# Reshaping a nanobody for the protease Prp

The target is the ribosomal-processing cysteine protease Prp from Faecalicoccus.

Target sequence: MIHISIHQTDEDCEITIDGHAQYAEPGKDIVCSAVSTLFDTLMSALQLSSSEVYEYEDPPKARIKRVDEWAGSSIDIFRIGVRGVEAQYPDYVSVSDW

Starting nanobody, numbered sequentially along its chain: QVQLVETGGGLVQAGGSLRLSCAASGNSDRFNVMGWYRQAPGKQRELVAAILDVGITRYADSVQGRFTISRDNAKNAVYLQMNSLTPEDTAVYFCNAILRRRSGKKRISRYWGQGTQVTVSS

Modelled complex:
């Protein structure tokens, strides 16, 4: 199961993607691919923001400091995307937004 | 080591135009984002414009329609055409570039130029 954590404070946001969907074999898992694509798209969009963005792996994680309007909107689109995947594959994706 | 060098700043009268240029020196890969920030006296540095390697742009509201950002990926260069300048555009303009790596301990590297002064007289 993929656990997606979105933690937003007054000015900052941290996103962590942990685990695997185990929907199909590695390389053929469309649920893992969907989540990975949404995260990579978010990371690309965030580079247009004035926010300070840090990216880590193992597990994939983003820290966004001083979230500007662009970054906030980009994170909201990410929320929409992963909630959609969670709705379609509830046994494979869980989103915690706090 | 990547170095960003800005040119094209100077003094111009209100209503005038300037073109800023920034070129990366050093043997670097294609930057994911290039852009311009500015800082006026007593103010925080603010985004002016940014452009992705795929050509998607973003502008600050205050410059939308007056400024145009463009890039030359082959030269690792970014340009800012500034039209209809007003005294409120007076600031030091900084070139900015971002490299995002596919893997590694540090995924995102951000580079800054030394800045170039733009002064718009009334």
């Amino acid at each position: 199961m993929i656990h997606i954590s979105i933690h937003q404070t007054d000015e900052d946001c941290e996103i962590t993607i942990d685990g695997h969907a185990q929907y199909a074999e590695p390389g053929k898992d469309i649920v893992c691919s969907a989540v990975s694509t949404l995260f990579d798209t978010l990371m690309s969009a965030l580079q247009l923001s004035s926010s300070e963005v840090y990216e880590y792996e193992d597990p994939p994680k983003a820290r966004i400091k001083r979230v500007d309007e662009w970054a906030g909107s980009s994170i909201d689109i990410f929320r929409i995307g992963v909630r959609g995947v969670e709705a379609q594959y509830p046994d494979y994706v869980s989103v915690s937004d706090w | 080591q990547v170095q960003l060098v800005e040119t094209g700043g100077g003094l111009v009268q209100a209503g005038g135009s300037l073109r800023l240029s920034c070129a990366a020196s050093g043997n670097s890969d294609r930057f994911n984002v290039m852009g311009w920030y500015r800082q006026a006296p007593g103010k925080q540095r603010e985004l002016v414009a940014a452009i992705l390697d795929v050509g998607i742009t973003r502008y600050a509201d205050s410059v939308q329609g007056r400024f145009t950002i463009s890039r030359d990926n082959a030269k690792n260069a970014v340009y800012l055409q500034m039209n209809s300048l007003t005294p409120e555009d007076t600031a030091v303009y900084f070139c900015n570039a971002i490299l995002r790596r596919r893997s590694g301990k540090k995924r995102i590297s951000r580079y800054w130029g030394q800045g170039t002064q733009v002064t718009v007289s009334s």

All structures and binding outcomes here are computational predictions, and none has been measured.

## CDR2 and CDR3 at the edges of the site

What do I56F in CDR2 and I98L in CDR3 achieve, when the two isoleucines only graze target L48 and Q47, respectively? Predicted affinity is about the same, so the starting design remains the reference, the best design so far. F56 rests against target L48 and W70, and L98 against Q47, but this closer packing brings no evident benefit.

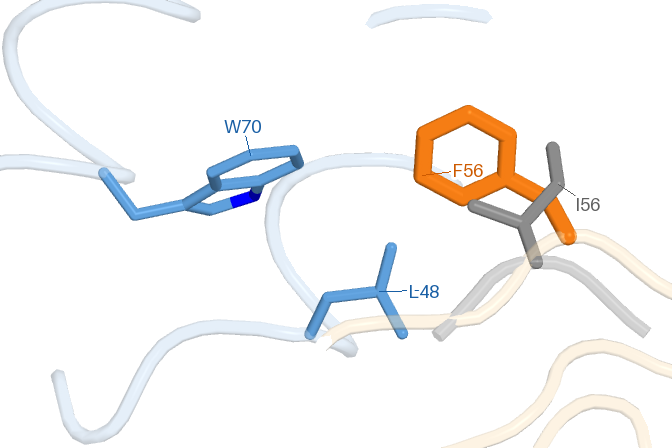
I56F beside target L48 and W70, with the old side chain gray, the new one orange and target residues blue. Dashes in these pictures mark polar contacts in a single prediction; the discussion ignores those that don't recur across predictions.

Does the charge reversal K106E matter at a CDR3 position with no lasting target contact? Computed binding goes up, and this variant becomes the reference. E106 has no steady partner either, so direct contacts do not explain the gain. One possibility is that glutamate eases repulsion within a loop crowded with arginine and lysine.

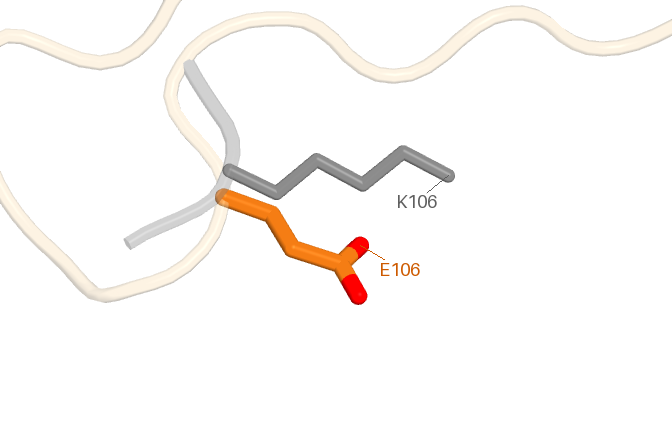
K106E, with no target residue near enough to be drawn.

What happens with L52Y and S103G, where the CDR2 leucine lies against target L48 and the CDR3 serine brushes target E57? Predicted affinity falls sharply. The variant has no reliable placement on the target. Tyrosine may be too bulky, or glycine may loosen the loop, but their effects cannot be separated.

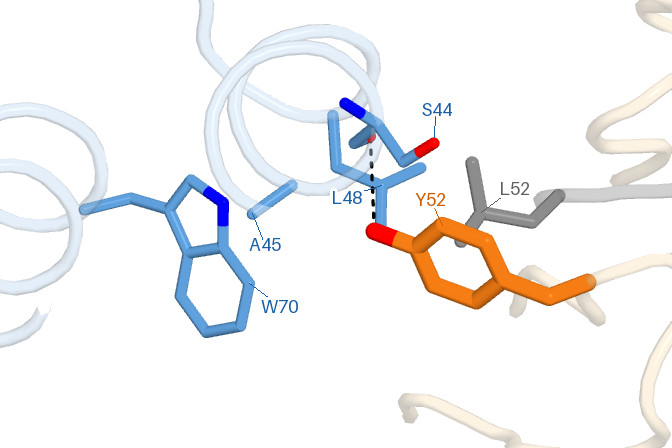
L52Y with target S44, A45, L48 and W70.

## Hydrogen bonds to the target backbone

Binder R58 hydrogen-bonds to the backbone of target L48, lies against L48 and W70, and forms a salt bridge with D68. Binder R110 hydrogen-bonds to the backbone of target S51. What follows from R58N and R110K together? The predicted effect is positive, and both replacements join K106E in the reference.

N58 keeps the backbone bond and the W70 contact without the salt bridge, while K110 only skims target S51, E52 and V53. Binder V33 and I56 settle against target L48, binder I108 leaves target Y54, and binder D61 approaches the like-charged target E69. Closer packing around L48 might outweigh the losses, though the contacts offer no clear explanation.

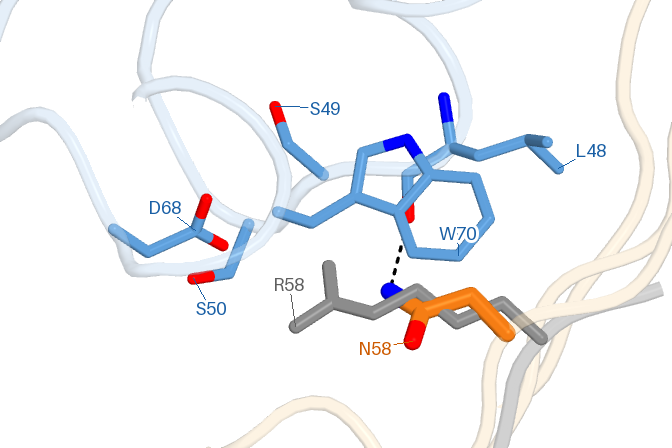
R58N with target L48, S49, S50, D68 and W70.

How does the binder respond to I51V and G104P, given that I51 lightly touches target L48 and the backbone of G104 hydrogen-bonds to target E57? It is expected to be a much weaker binder, and no dependable pose emerges. Proline lacks a backbone NH and cannot adopt many of glycine's conformations, so it may disrupt this part of CDR3. The valine could also contribute.

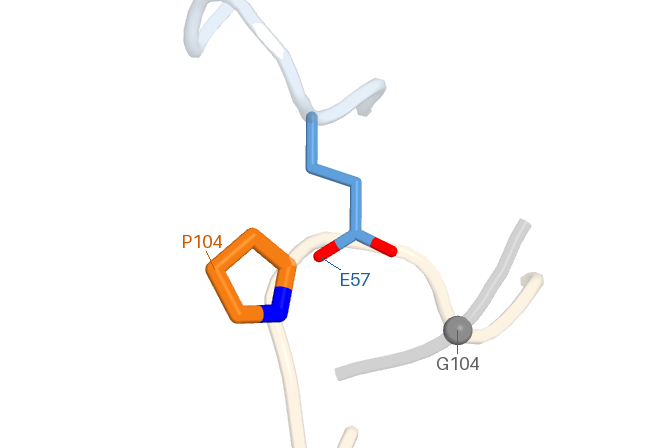
G104P near target E57, overlaid on the reference pose.

What about K110R alone, returning arginine where lysine skims target S51, E52 and V53? Computed binding is essentially unchanged, and the reference keeps K110. The arginine hydrogen-bonds to the backbone of target V53, and binder I108 regains target Y54. Either positive side chain seems acceptable, and an extra hydrogen bond need not pay off, perhaps because it displaces one to water.

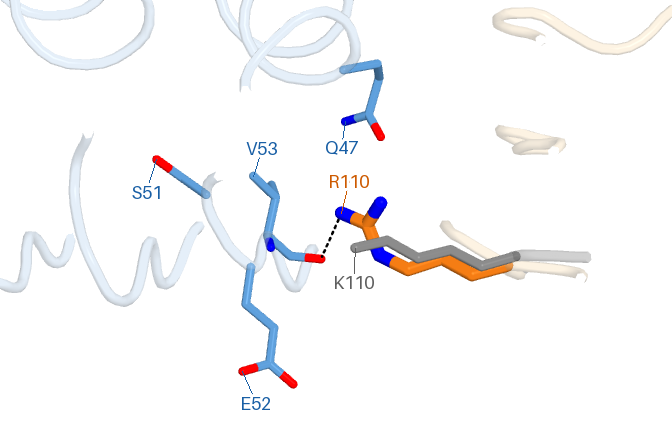
K110R with target Q47, S51, E52 and V53.

## The target's L48 patch and E55 strand

Binder I56 now sits against target L48, and K105 makes glancing contact with target E55. Where do I56M and K105T lead? Computed binding drops steeply. M56 reaches both target L48 and W70, but T105 has no stable contact, and binder V33 loses its packing against L48. Methionine may disturb the fit of its neighbors, or removing a positive charge near an acidic stretch may be costly.

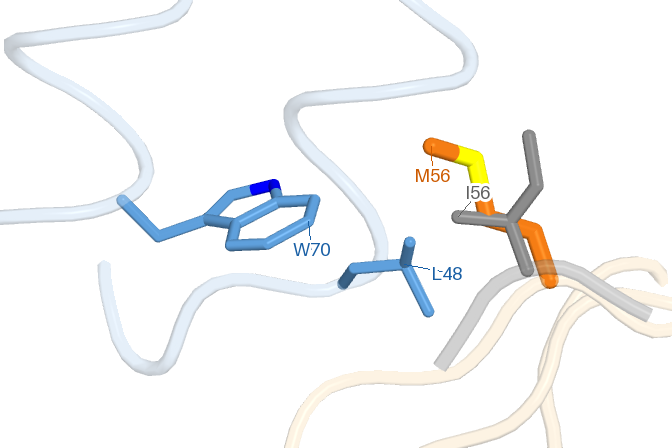
I56M beside target L48 and W70.

What comes of S103M with I108P, when S103 just reaches target E57 and I108 lies against target V53 and E55? The predicted effect is strongly negative, with no trustworthy bound arrangement. Proline could remove the isoleucine's packing and distort the backbone beside the target strand, although methionine's share is unknown.

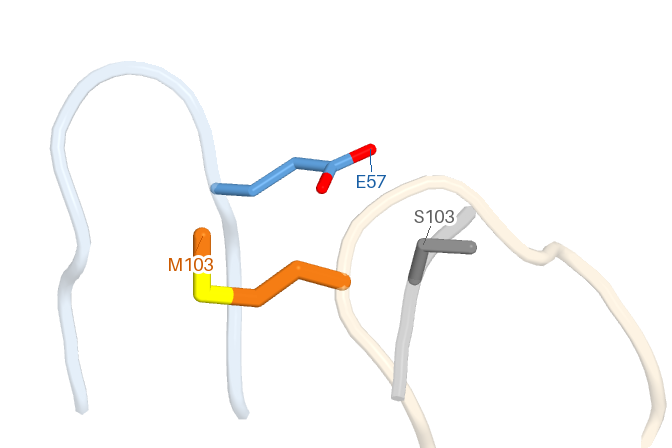
S103M near target E57, superimposed on the reference pose.

How does I56M, at the contact with target L48, fare alongside R107K, whose arginine both touches target E55 and forms a salt bridge with it? Predicted affinity falls. M56 still meets L48, and K107 keeps both interactions while adding a backbone-to-backbone hydrogen bond with E55. Binder D61 also moves away from target E69, so much of this looks harmless. However, binder V33 loses target L48 in both I56M variants, which casts suspicion on methionine without isolating it.

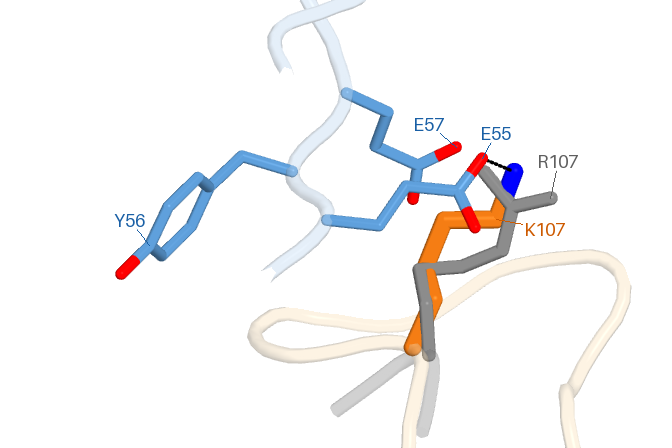
R107K with target E55, Y56 and E57.

Binder N58 bonds to the target L48 backbone and touches W70, while binder R100 forms salt bridges with target D40 and E55 and leans on M43. What is the effect of N58L plus R100H? This variant is expected to be a far weaker binder, and its position on the target is uncertain. Leucine has no side-chain hydrogen-bonding group, and histidine, short and mostly neutral, is unlikely to span two acids. Either loss could matter.

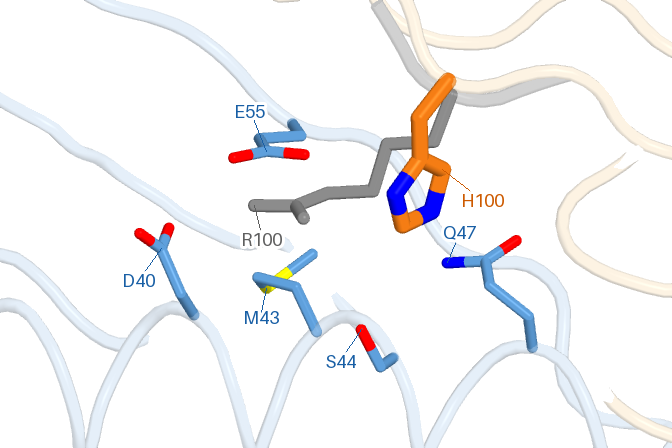
R100H placed on the reference pose, with target D40, M43, S44, Q47 and E55.

What if I51Y and I56W put aromatic rings where I51 grazes target L48 and I56 rests against it? Computed binding goes down by a large margin. No convincing pose is found, so the cause is open. Two large rings may crowd the patch or alter the shape of CDR2.

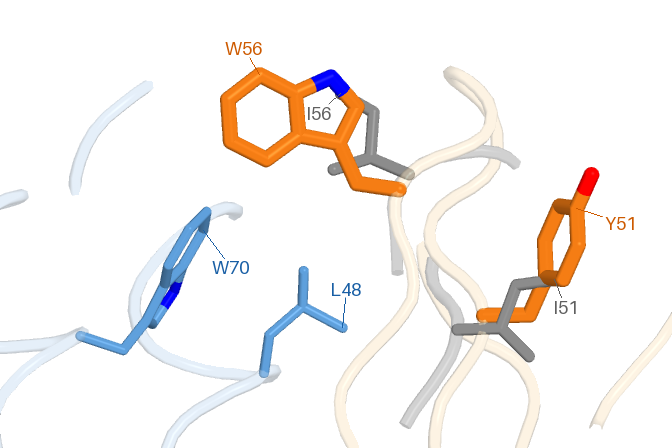
I56W and I51Y near target L48 and W70.

## Target Q47 and the acidic residues

Binder V33 in CDR1 contacts target Q47 and L48, and N58 engages the target L48 backbone and W70. How do V33T and N58R change things? Predicted affinity rises, and both replacements enter the reference.

T33 keeps the packing against Q47 and adds a hydrogen bond to it, as suits a valine-sized residue bearing a hydroxyl. R58 retains asparagine's contacts and recovers the L48 packing and the salt bridge to target D68. Binder R107 gains a backbone bond with target E55 and contact with Y56, and binder I108 meets target Y54 again. Meanwhile, binder L47, I56 and D61 draw away from target S50, L48 and E69, respectively. The added polar interactions plausibly help, but neither replacement can take the credit alone.

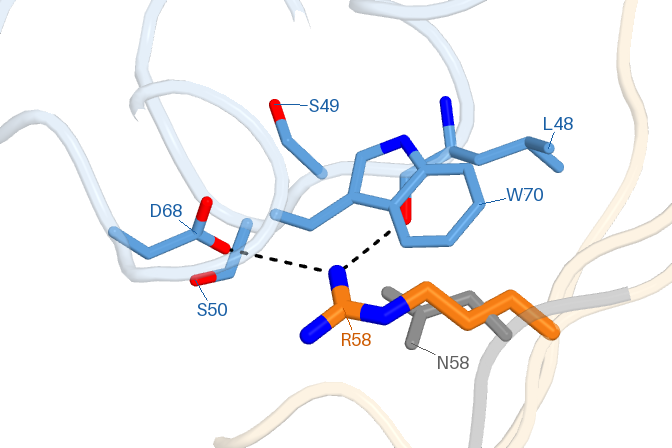
N58R with target L48, S49, S50, D68 and W70.

Binder R100 pairs with target D40 and E55 and touches M43, while R107 runs along target E55 and Y56, holding E55 by a salt bridge and a backbone bond. What do R100L and R107H do? Predicted affinity plunges, and the complex cannot be modelled with confidence. Removing two positive charges from beside the target's acids is the likely reason.

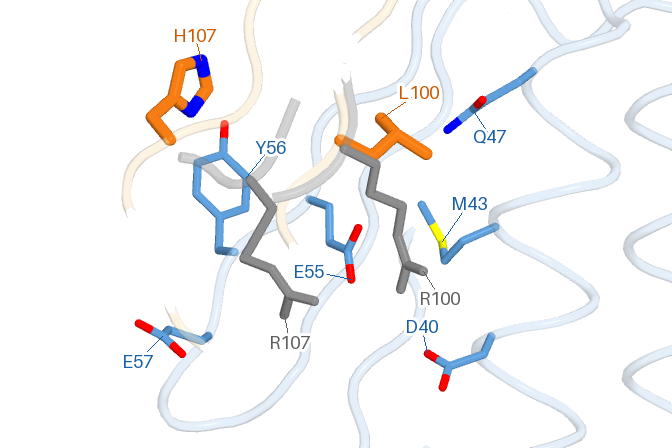
R100L and R107H on the reference pose, with target D40, M43, Q47, E55, Y56 and E57.

Does S103R make a difference where serine only brushes target E57? The predicted effect is roughly neutral, so S103 stays. Arginine makes equally marginal contact and forms no salt bridge. Simply placing a positive charge near an acid appears insufficient.

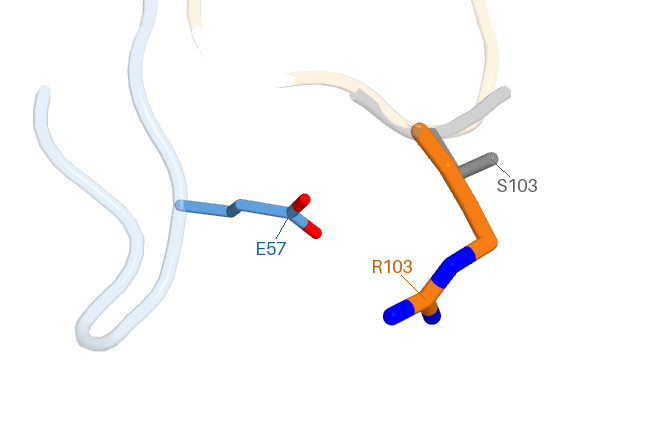
S103R beside target E57.

And what of L52F with S103E, changing the leucine against target L48 and that same serine by E57? Computed binding goes far down. F52 lies against target S44 instead of L48, and E103 remains at the fringe of E57. Binder R107 and I108 lose target Y56 and Y54, respectively. Both variants with an aromatic residue at 52 fare badly, suggesting a size limit, but both also change 103, where glutamate could be repelled by E57.

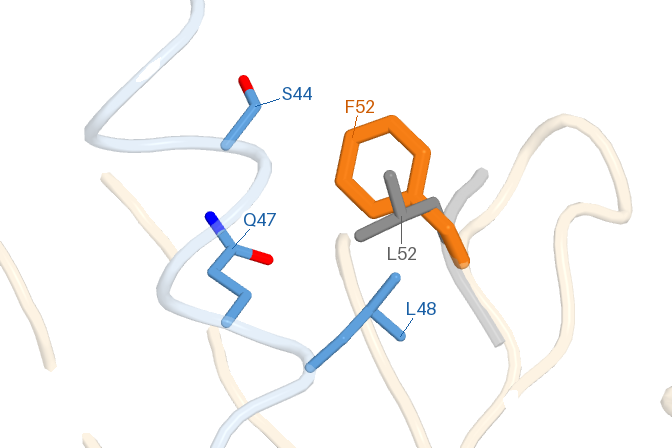
L52F with target S44, Q47 and L48.

What results from R100E and K105E, when R100 links target D40, E55 and M43, and K105 lightly touches target E55, Y56 and E57? The predicted effect is large and negative. E100 sits near the like charge of E55 with both salt bridges gone, and E105 only grazes E55 and Y56. Binder G104 loses its bond to target E57 and I108 loses target Y54, though R107 gains contact with E57. Repulsion probably unsettles CDR3 along the acidic strand.

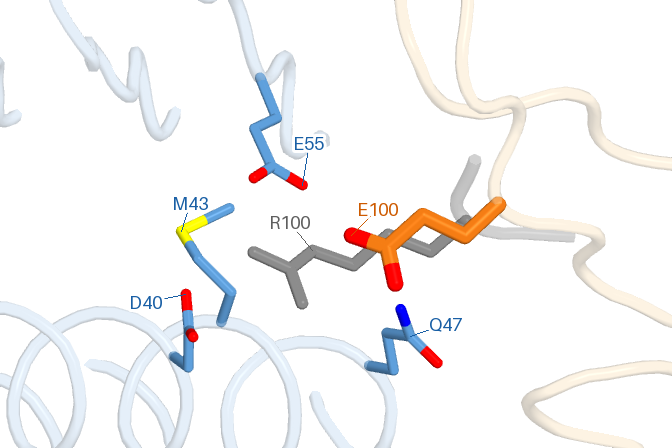
R100E with target D40, M43, Q47 and E55.

## The interface as a whole

The best design overall carries V33T, K106E and R110K, with position 58 back at its original arginine. It is expected to be a much stronger binder than the starting nanobody, and its interface is predicted with moderate confidence.

Final sequence: QVQLVETGGGLVQAGGSLRLSCAASGNSDRFNTMGWYRQAPGKQRELVAAILDVGITRYADSVQGRFTISRDNAKNAVYLQMNSLTPEDTAVYFCNAILRRRSGKERISKYWGQGTQVTVSS

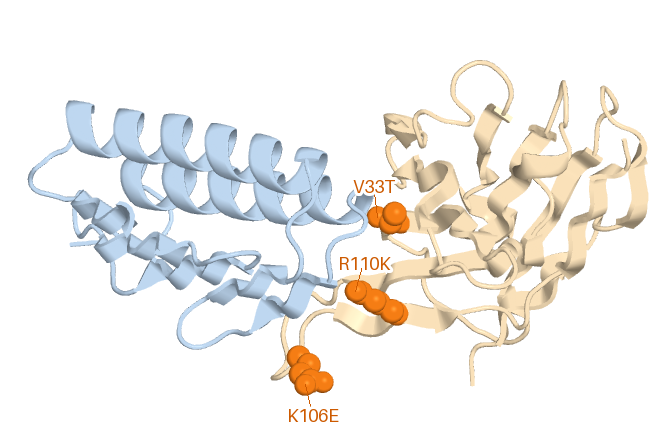
The final complex, with the target pale blue, the binder pale orange and side chains that differ from the start as orange spheres.

Around target Q47 and L48, the predictions favor modestly sized binder side chains. T33 hydrogen-bonds to Q47, I98 packs against it, and A50 and L52 meet L48. Binder position 58 appears to need a side chain that can bond to the L48 backbone. Asparagine and arginine both do so while touching target W70, and arginine also reaches D68.

Along the target's acidic surface, they favor binder R100 bridging D40 and E55, R107 pairing with E55, a flexible G104 bonding to E57, and a hydrophobic I108 lying across V53 to E55. More positive charge is not always useful: binder position 106 prefers glutamate to lysine and ends up against target Y56, arginine at 103 adds nothing evident, and 110 accepts lysine or arginine.

The predictions argue against replacing binder R100, putting proline at 104 or 108, introducing aromatic rings at 51 or 52, or using methionine or tryptophan at 56, although phenylalanine there appears tolerated. These cautions all come from paired replacements, and the most consistent is to keep R100, since every variant lacking it suffers a large fall in predicted affinity.